Researcher: The target is a glutaredoxin domain-containing protein from Acidobacteriota: MTDGGVYEVALVIYTKPGCPYCQQARDYYNSKGISFIDRDAQTSKEFRAEMFKYSDGDPTVPCIVQNGKFVQSGWGDPLRG

The starting antibody Fv, numbered sequentially along its heavy (H:) and light (L:) chains, is: VH: QVQLQESGPGLVKPSETLSLTCTVSGFSKETSLLHWVRQAPGKGLEWLGVIRSSGRTRYNTPFTSRLTISVDTSKNQFSLKLSSVTAADTAVYYCARNENYVILHWGQGTLVTVSS VL: EIVLTQSPDFQSVTPKEKVTITCRASQSLDGLLHWYQQKPDQSPKLLIKHDDELASGIPSRFSGSGSGTDFTLTINSLEAEDAATYYCQQDDSYPLTFGQGTKLEIK

Modelled complex:
Amino acid sequence: MTDGGVYEVALVIYTKPGCPYCQQARDYYNSKGISFIDRDAQTSKEFRAEMFKYSDGDPTVPCIVQNGKFVQSGWGDPLRG
Amino acid sequence: QVQLQESGPGLVKPSETLSLTCTVSGFSKETSLLHWVRQAPGKGLEWLGVIRSSGRTRYNTPFTSRLTISVDTSKNQFSLKLSSVTAADTAVYYCARNENYVILHWGQGTLVTVSS
Amino acid sequence: EIVLTQSPDFQSVTPKEKVTITCRASQSLDGLLHWYQQKPDQSPKLLIKHDDELASGIPSRFSGSGSGTDFTLTINSLEAEDAATYYCQQDDSYPLTFGQGTKLEIK
Repeated sequence: MTDGGVYEVALVIYTKPGCPYCQQARDYYNSKGISFIDRDAQTSKEFRAEMFKYSDGDPTVPCIVQNGKFVQSGWGDPLRG
Repeated sequence: QVQLQESGPGLVKPSETLSLTCTVSGFSKETSLLHWVRQAPGKGLEWLGVIRSSGRTRYNTPFTSRLTISVDTSKNQFSLKLSSVTAADTAVYYCARNENYVILHWGQGTLVTVSS
Repeated sequence: EIVLTQSPDFQSVTPKEKVTITCRASQSLDGLLHWYQQKPDQSPKLLIKHDDELASGIPSRFSGSGSGTDFTLTINSLEAEDAATYYCQQDDSYPLTFGQGTKLEIK
């Protein structure tokens, strides 16, 4: 993450270890050349609290946040996680 | 102040569909998690499922084949349909809403009796 | 599914005494355990959120503690109005689950 360039356009993905839908999300953004921040919301109490603030308590991962706004909990159609 | 109110028939015949509506004042369509929870007489609380105001749902496992939760944001309402009811579905049904990542706001609850 | 087991199921207590109610989770929870009070013929009311945070408008005689799998609700000086059933609840994962409840009566 670079200093002043990411705070306004940052894509953050909240994840947990071993989550196949989280990996699908990473693969998608990587294939589009889109940078993102991966935050482990299972092992980090702080990242889990951040995730819940955006998702309003939805524990589903991947939880995707774009520019500080909640996008979705889960991945695919239908969303799974 | 957020307020929730359940409405619907109090008596449902076995094998029919239980149908309830919750009217929510202060309904936020973007991020709200909206729940149905029930309580059989003399028993504990049982979570049935949740809907996000966008229409996405999750249901408790025993109910996945019988339960439908839906939302109508234009009317500030979400609803519950539980098909093929039996006496075991007799309960007080509560609608509830998250705030600050926890269920905070509860309706008054409505008793639904399944009886012929 | 996360099972929450409360203890005791029922307790009859004297006013002004300290009361403790426990909740044990079948797997570790971290900031995701909440406590509700339900008086007869009323909806549940949030008492404690996120293990130990007192909910708005709740008297300070109520407190929550614990972490991991073992959680405690404490009422430091019991009031007659505290006669109710108390439930713990987790939202670490779906399905959301409640403990079986602890009914508290005043002698």

Modeller: The structures and binding effects discussed here are all predicted rather than measured.

Researcher: Are L:Asp30Gln and L:Asp92Trp together neutral for binding?

Modeller: No, they are predicted to be detrimental. In CDR-L1, L:Asp30 forms salt bridges with the target's helical Lys45 and Arg48, which uncharged glutamine cannot keep. L:Asp92 in CDR-L3 only grazes target Pro59. The candidate has no reliable pose, so lost charge pairing is just a plausible cause. The starting design remains the template, the best so far.

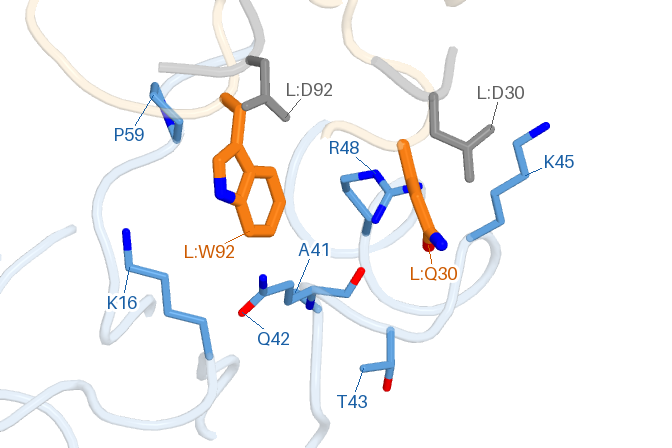
L:Asp30Gln and L:Asp92Trp near target Lys45, Arg48 and Pro59, with old side chains gray, new ones orange and target residues blue. Each close-up shows one of several predicted models, with close polar atoms joined by dashes; the text follows the consensus of the predictions, so the two can differ.

Researcher: Do H:Asn98Asp and L:Tyr94Arg reduce the binder's hold on the target?

Modeller: Yes, the predicted hold is reduced. H:Asn98 in CDR-H3 hydrogen-bonds to the backbone of target Asp56, while L:Tyr94 rests against Asp58 and Pro59 in the same target loop. The new geometry is uncertain, but aspartate may be repelled by this acidic loop, and arginine gives up a ring suited to covering proline.

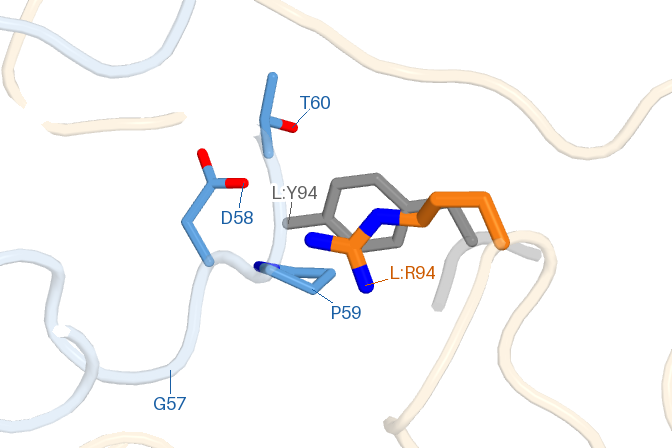
L:Tyr94Arg laid onto the template's pose, beside target Asp58, Pro59 and Thr60.

Researcher: Can a candidate with H:Asn98Asp, H:Asn100Gln and H:Tyr101Asp out-bind the template?

Modeller: No, it is predicted to fall short. H:Tyr101 lies against target Phe52 and Lys53, and its backbone hydrogen-bonds to target Asp56, which H:Asn98 also bonds to and H:Asn100 brushes. Adding two carboxylates near that aspartate could be unfavorable, though no dependable pose emerges to show it.

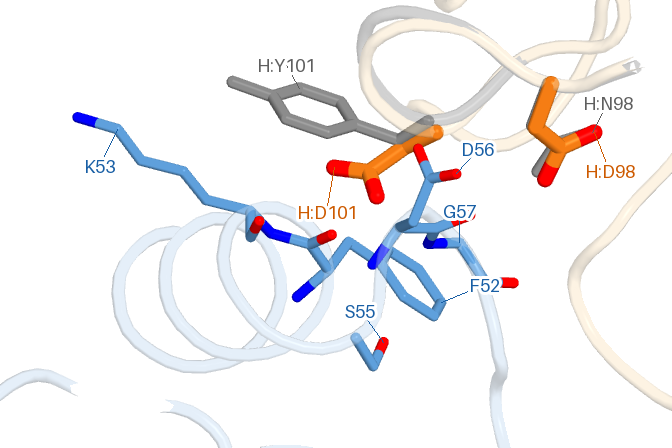
H:Tyr101Asp and H:Asn98Asp overlaid on the template's pose, near target Phe52, Lys53 and Asp56.

Researcher: Is combining H:Tyr101Glu, L:Ser93Met and L:Tyr94His a neutral change?

Modeller: Yes, about neutral in the predictions, so the template stays. H:Glu101 keeps the tyrosine's contacts and adds packing against target Asp56, suggesting that the ring is dispensable. L:His94 still covers target Pro59 but leaves Asp58, and L:Met93 remains peripheral. Elsewhere, L:Asp92 gains a backbone hydrogen bond with target Lys16, while H:Leu33 loses target Gly57.

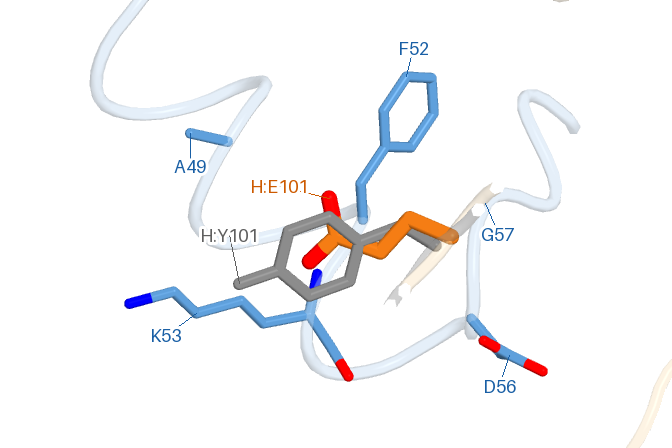
H:Tyr101Glu beside target Phe52, Lys53 and Asp56.

Researcher: Do H:Arg52Ile, H:Arg56Val and L:Tyr94Glu loosen the hold?

Modeller: Yes, the modelled hold is weaker. H:Arg52 in CDR-H2 engages the target through a hydrogen bond to the Ser55 backbone, a salt bridge with Asp58 and packing against Phe70. Isoleucine cannot supply those polar bonds. H:Arg56's contact with target Leu79 is also at stake, and L:Glu94 would put negative charge near target Asp58. The candidate cannot be placed reliably, and any of these could contribute.

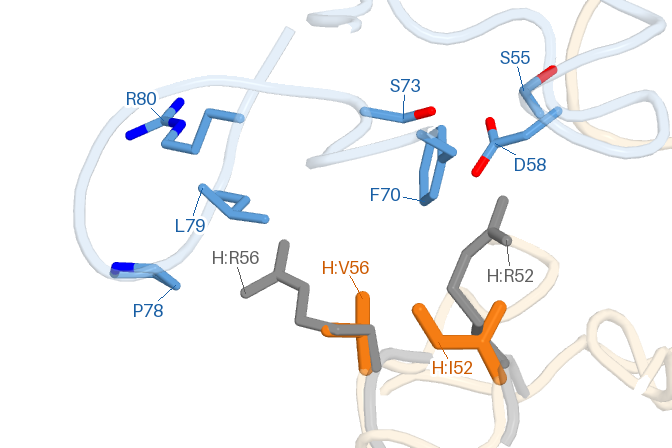
H:Arg52Ile and H:Arg56Val laid onto the template's pose, near target Ser55, Asp58, Phe70 and Leu79.

Researcher: Can H:Arg56Ile with L:Asp92Gln bind better than the template?

Modeller: No, it ties in predicted binding and is not kept. H:Ile56 leans on target Leu79 as the arginine does, so that contact seems not to need a charge. L:Gln92 stays marginal, skimming target Phe52 as well as Pro59.

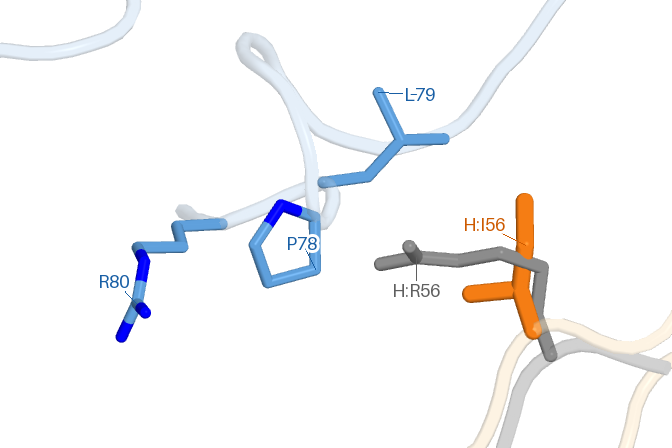
H:Arg56Ile beside target Pro78, Leu79 and Arg80.

Researcher: Are L:Leu32Phe and L:Ser93Phe neutral as far as binding goes?

Modeller: No, the computed effect is detrimental. L:Leu32 in CDR-L1 nestles against the target's helical Arg48 and Phe52, while L:Ser93 hardly reaches target Pro59. Phenylalanine could in principle suit either surface, and without a trustworthy pose the contacts do not explain the loss.

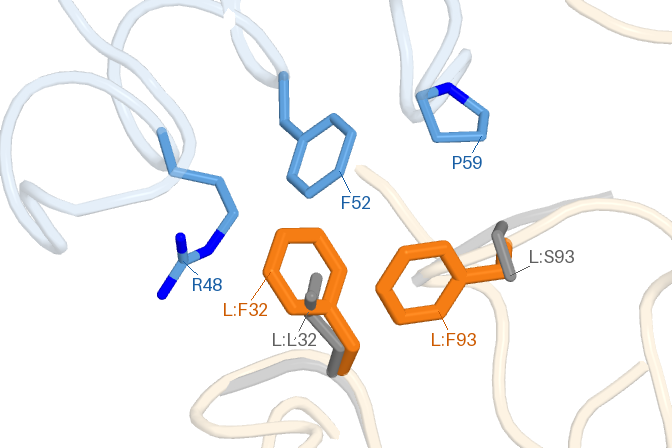
L:Leu32Phe and L:Ser93Phe overlaid on the template's pose, near target Arg48, Phe52 and Pro59.

Researcher: Do H:Leu33Arg, H:Arg56Asn and L:Leu32Asp weaken the grip?

Modeller: Yes, a weaker grip is predicted. H:Leu33 in CDR-H1 covers the target loop from Asp56 to Asp58, H:Arg56 meets target Leu79, and L:Leu32 sits on target Arg48 and Phe52. The new contacts are unresolved, but replacing both leucines with charged residues probably sacrifices nonpolar packing.

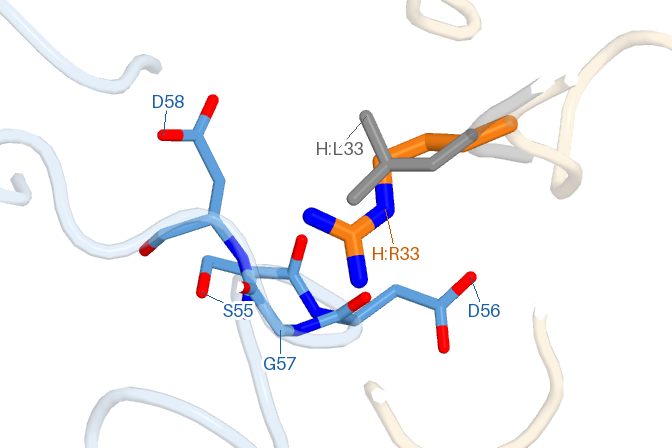
H:Leu33Arg laid onto the template's pose, beside target Asp56, Gly57 and Asp58.

Researcher: Can L:Leu32Glu with L:Asp91Phe out-bind the template?

Modeller: No, its predicted binding falls short. L:Asp91 in CDR-L3 only brushes target Phe52, Gly57 and Pro59, whereas L:Leu32 has real packing to lose. A carboxylate beside target Phe52 may be costly, but with paired mutations and no settled pose, the cause stays open.

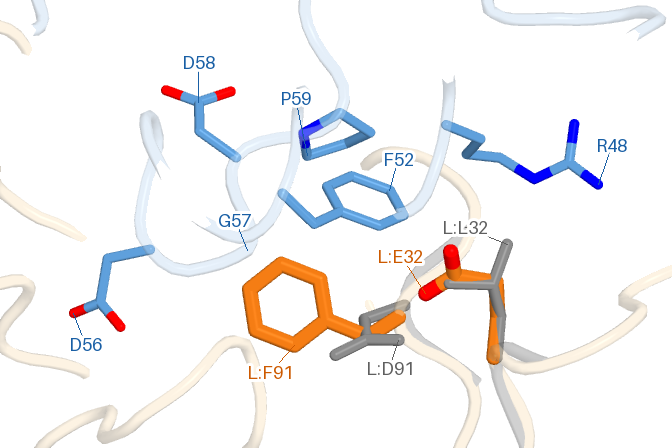
L:Leu32Glu and L:Asp91Phe overlaid on the template's pose, near target Arg48, Phe52 and Pro59.

Researcher: Is H:Asn98Gln plus H:Asn100Tyr a neutral change?

Modeller: No, it is expected to harm binding. Glutamine's extra length may misplace the amide with which H:Asn98 bonds to the target Asp56 backbone, and tyrosine adds bulk where H:Asn100 grazes that residue. The pose is too uncertain to confirm either as the cause.

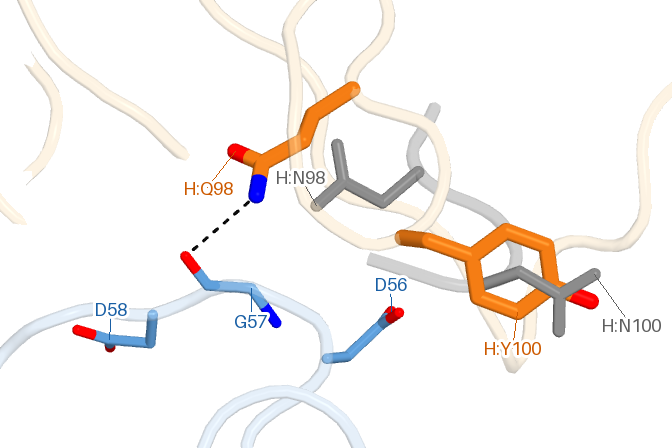
H:Asn98Gln and H:Asn100Tyr beside target Asp56, Gly57 and Asp58.

Researcher: Do H:Asn98Tyr and H:Tyr101Pro reduce the hold?

Modeller: No, the predicted hold becomes far firmer, and this candidate becomes the template. H:Tyr98 trades the asparagine's hydrogen bond for packing against target Asp56 and Gly57. H:Pro101 gives up the tyrosine's contacts and makes no lasting ones. Elsewhere, L:Asp92 gains a salt bridge and a backbone hydrogen bond with target Lys16, while H:Arg58 loses its bond to target Thr60. Proline may stiffen CDR-H3 in a useful shape, but the credit belongs to the pair.

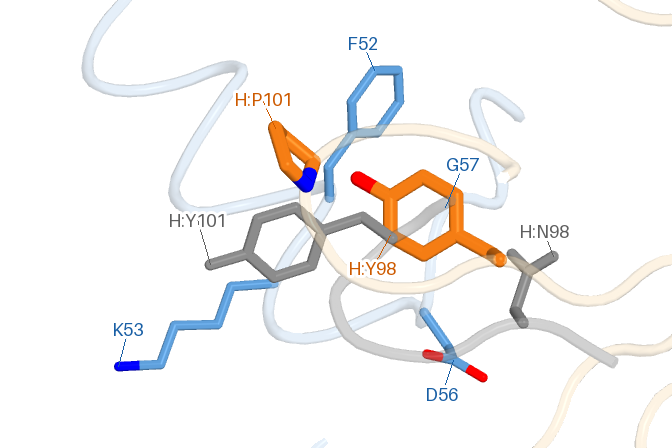
H:Asn98Tyr and H:Tyr101Pro near target Phe52, Lys53, Asp56 and Gly57.

Researcher: Can H:Arg52Tyr with H:Arg56Asn out-bind this new template?

Modeller: No, it is predicted to fall far short. Tyrosine might still lie against target Phe70, but it cannot reproduce H:Arg52's salt bridge with target Asp58. Asparagine may also lose H:Arg56's packing against target Leu79. Both are inferences, since no convincing pose appears.

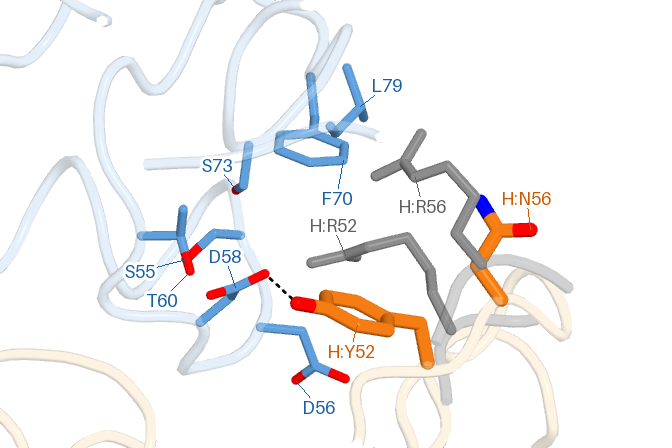
H:Arg52Tyr and H:Arg56Asn near target Ser55, Asp58, Phe70 and Leu79.

Researcher: Are H:Thr31Ser, H:Arg52Thr and L:Asp91Phe neutral together?

Modeller: No, they are predicted to be severely detrimental. H:Thr52 merely skims target Asp56, and H:Ser31 loses the threonine's faint contacts, although L:Phe91 packs against target Phe52. The pose shifts, with H:Arg56 leaving target Leu79 to take over Ser55, Asp58 and Phe70, and H:Leu33 losing contacts with target Asp56 and Asp58. That patch seems to favor arginine, but a neighboring one does not rescue the candidate.

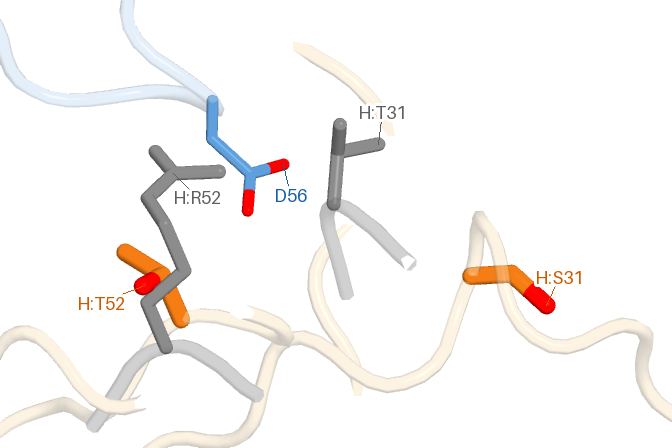
H:Arg52Thr and H:Thr31Ser near target Asp56, with the old binder laid onto the new pose.

Researcher: Do H:Arg56Ala and L:Asp91Asn loosen the grip?

Modeller: No, the modelled grip tightens, and both join the template. H:Ala56 gives up target Leu79, L:Asn91 brushes target Phe52 and Pro59 as the aspartate does, and H:Pro101 now settles against target Phe52. Removing a charge beside those nonpolar residues may help, though neither mutation is isolated.

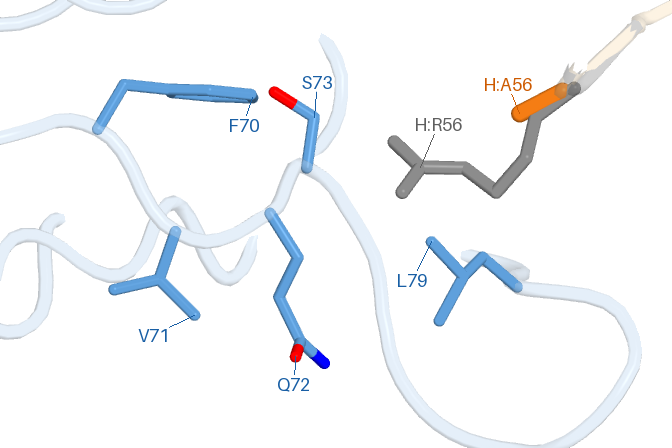
H:Arg56Ala with target Phe70, Ser73 and Leu79.

Researcher: Can L:Leu32Trp with L:Ser93Phe out-bind the template?

Modeller: No, the prediction is roughly a tie, so neither is kept. L:Trp32 retains target Phe52 and exchanges Arg48 for Ala49, while L:Phe93 only grazes the target. L:Asp92 gains bonds to target Arg48 and L:Asp30 gains packing against target Lys45. These may be offset by lost contacts of H:Ser32, H:Pro101 and L:Asp30 with target Asp56, Phe52 and Arg48, respectively. Since tryptophan fits here, bulk alone seems a poor explanation for the earlier double phenylalanine result.

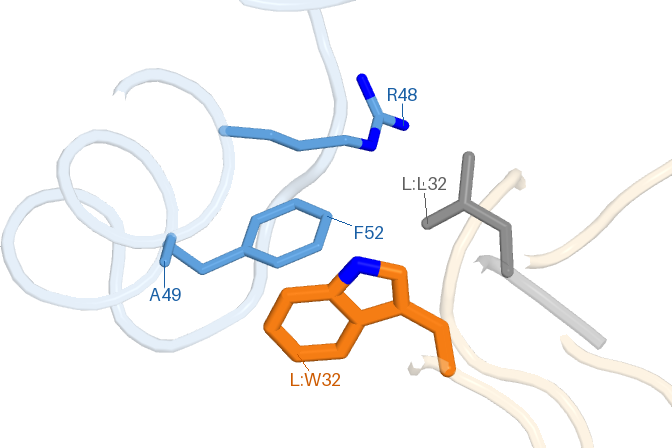
L:Leu32Trp beside target Arg48, Ala49 and Phe52.

Researcher: Is H:Lys29Arg with L:Tyr94Arg neutral for binding?

Modeller: No, it is computed to be highly detrimental. H:Lys29 has no persistent target contact in this template, whereas L:Tyr94 covers target Asp58 and Pro59. The candidate's placement is unreliable. Both candidates carrying L:Arg94 lose, which suggests the ring matters, although each includes another mutation.

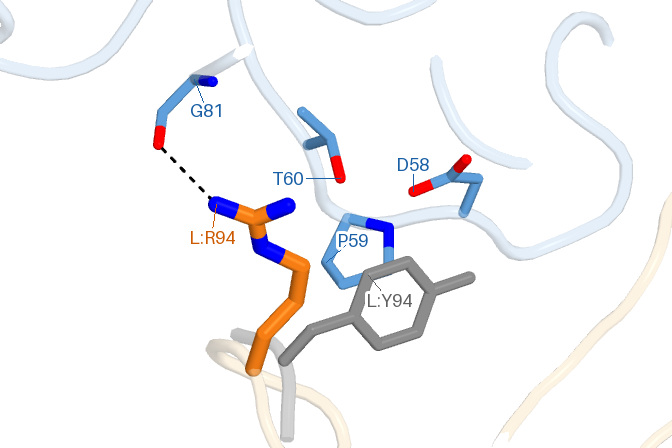
L:Tyr94Arg near target Asp58, Pro59, Thr60 and Gly81.

Researcher: Do H:Tyr98Asn, L:Asn91Tyr and L:Leu96Phe reduce the hold?

Modeller: No, the predicted hold becomes firmer, and all three are kept. L:Tyr91 turns a glancing contact with target Phe52 into packing, and L:Phe96 reaches target Pro59 where leucine makes no stable contact. The restored H:Asn98 only brushes target Asp56 and Gly57, losing the tyrosine's packing on Gly57, while H:Leu33 exchanges target Asp56 for Gly57. The new rings plausibly outweigh the lost one, but their separate effects are unknown.

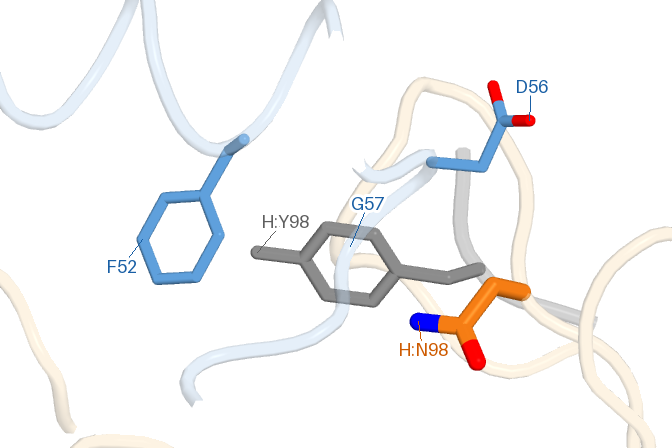
H:Tyr98Asn near target Phe52, Asp56 and Gly57.

Researcher: Which design is best overall?

Modeller: That last candidate, which is predicted to bind far better than the start. It carries H:Arg56Ala, H:Tyr101Pro, L:Asp91Tyr and L:Leu96Phe, and its interface is modelled with confidence: VH: QVQLQESGPGLVKPSETLSLTCTVSGFSKETSLLHWVRQAPGKGLEWLGVIRSSGATRYNTPFTSRLTISVDTSKNQFSLKLSSVTAADTAVYYCARNENPVILHWGQGTLVTVSS VL: EIVLTQSPDFQSVTPKEKVTITCRASQSLDGLLHWYQQKPDQSPKLLIKHDDELASGIPSRFSGSGSGTDFTLTINSLEAEDAATYYCQQYDSYPFTFGQGTKLEIK

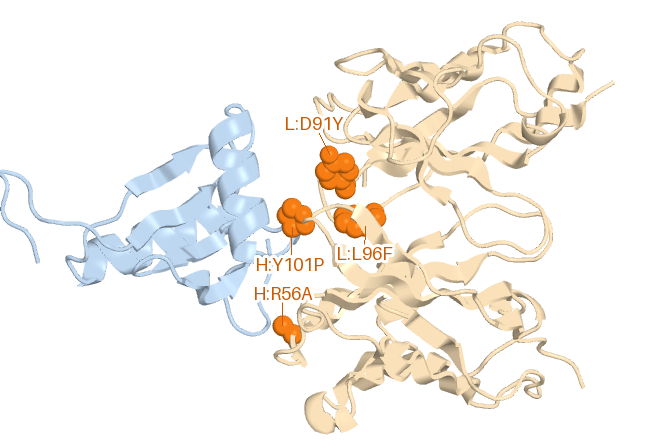
The final complex, with the target pale blue, the binder pale orange and side chains that differ from the start as orange spheres.

Researcher: What does this target want from a binder?

Modeller: The predictions favor nonpolar and aromatic cover for target Phe52, supplied by L:Leu32, L:Tyr91, H:Pro101 and H:Val102, and rings against target Pro59, supplied by L:Tyr94 and L:Phe96.

Around that packing, they favor complementary charges. On the target's acidic loop, Asp58 pairs with H:Arg52, which also reaches target Ser55 and Phe70. Target Asp56 takes a salt bridge from H:Lys29 and a hydrogen bond from H:Ser32, with H:Leu33 packed alongside. Target Lys45 and Lys16 pair with L:Asp30 and L:Asp92, while H:56 can be as small as alanine.

The predictions argue against replacing H:Arg52, putting acids at L:32 or H:98, or exchanging the ring at L:94 for a charged side chain. Every candidate combines mutations, so these preferences for single positions remain inferences.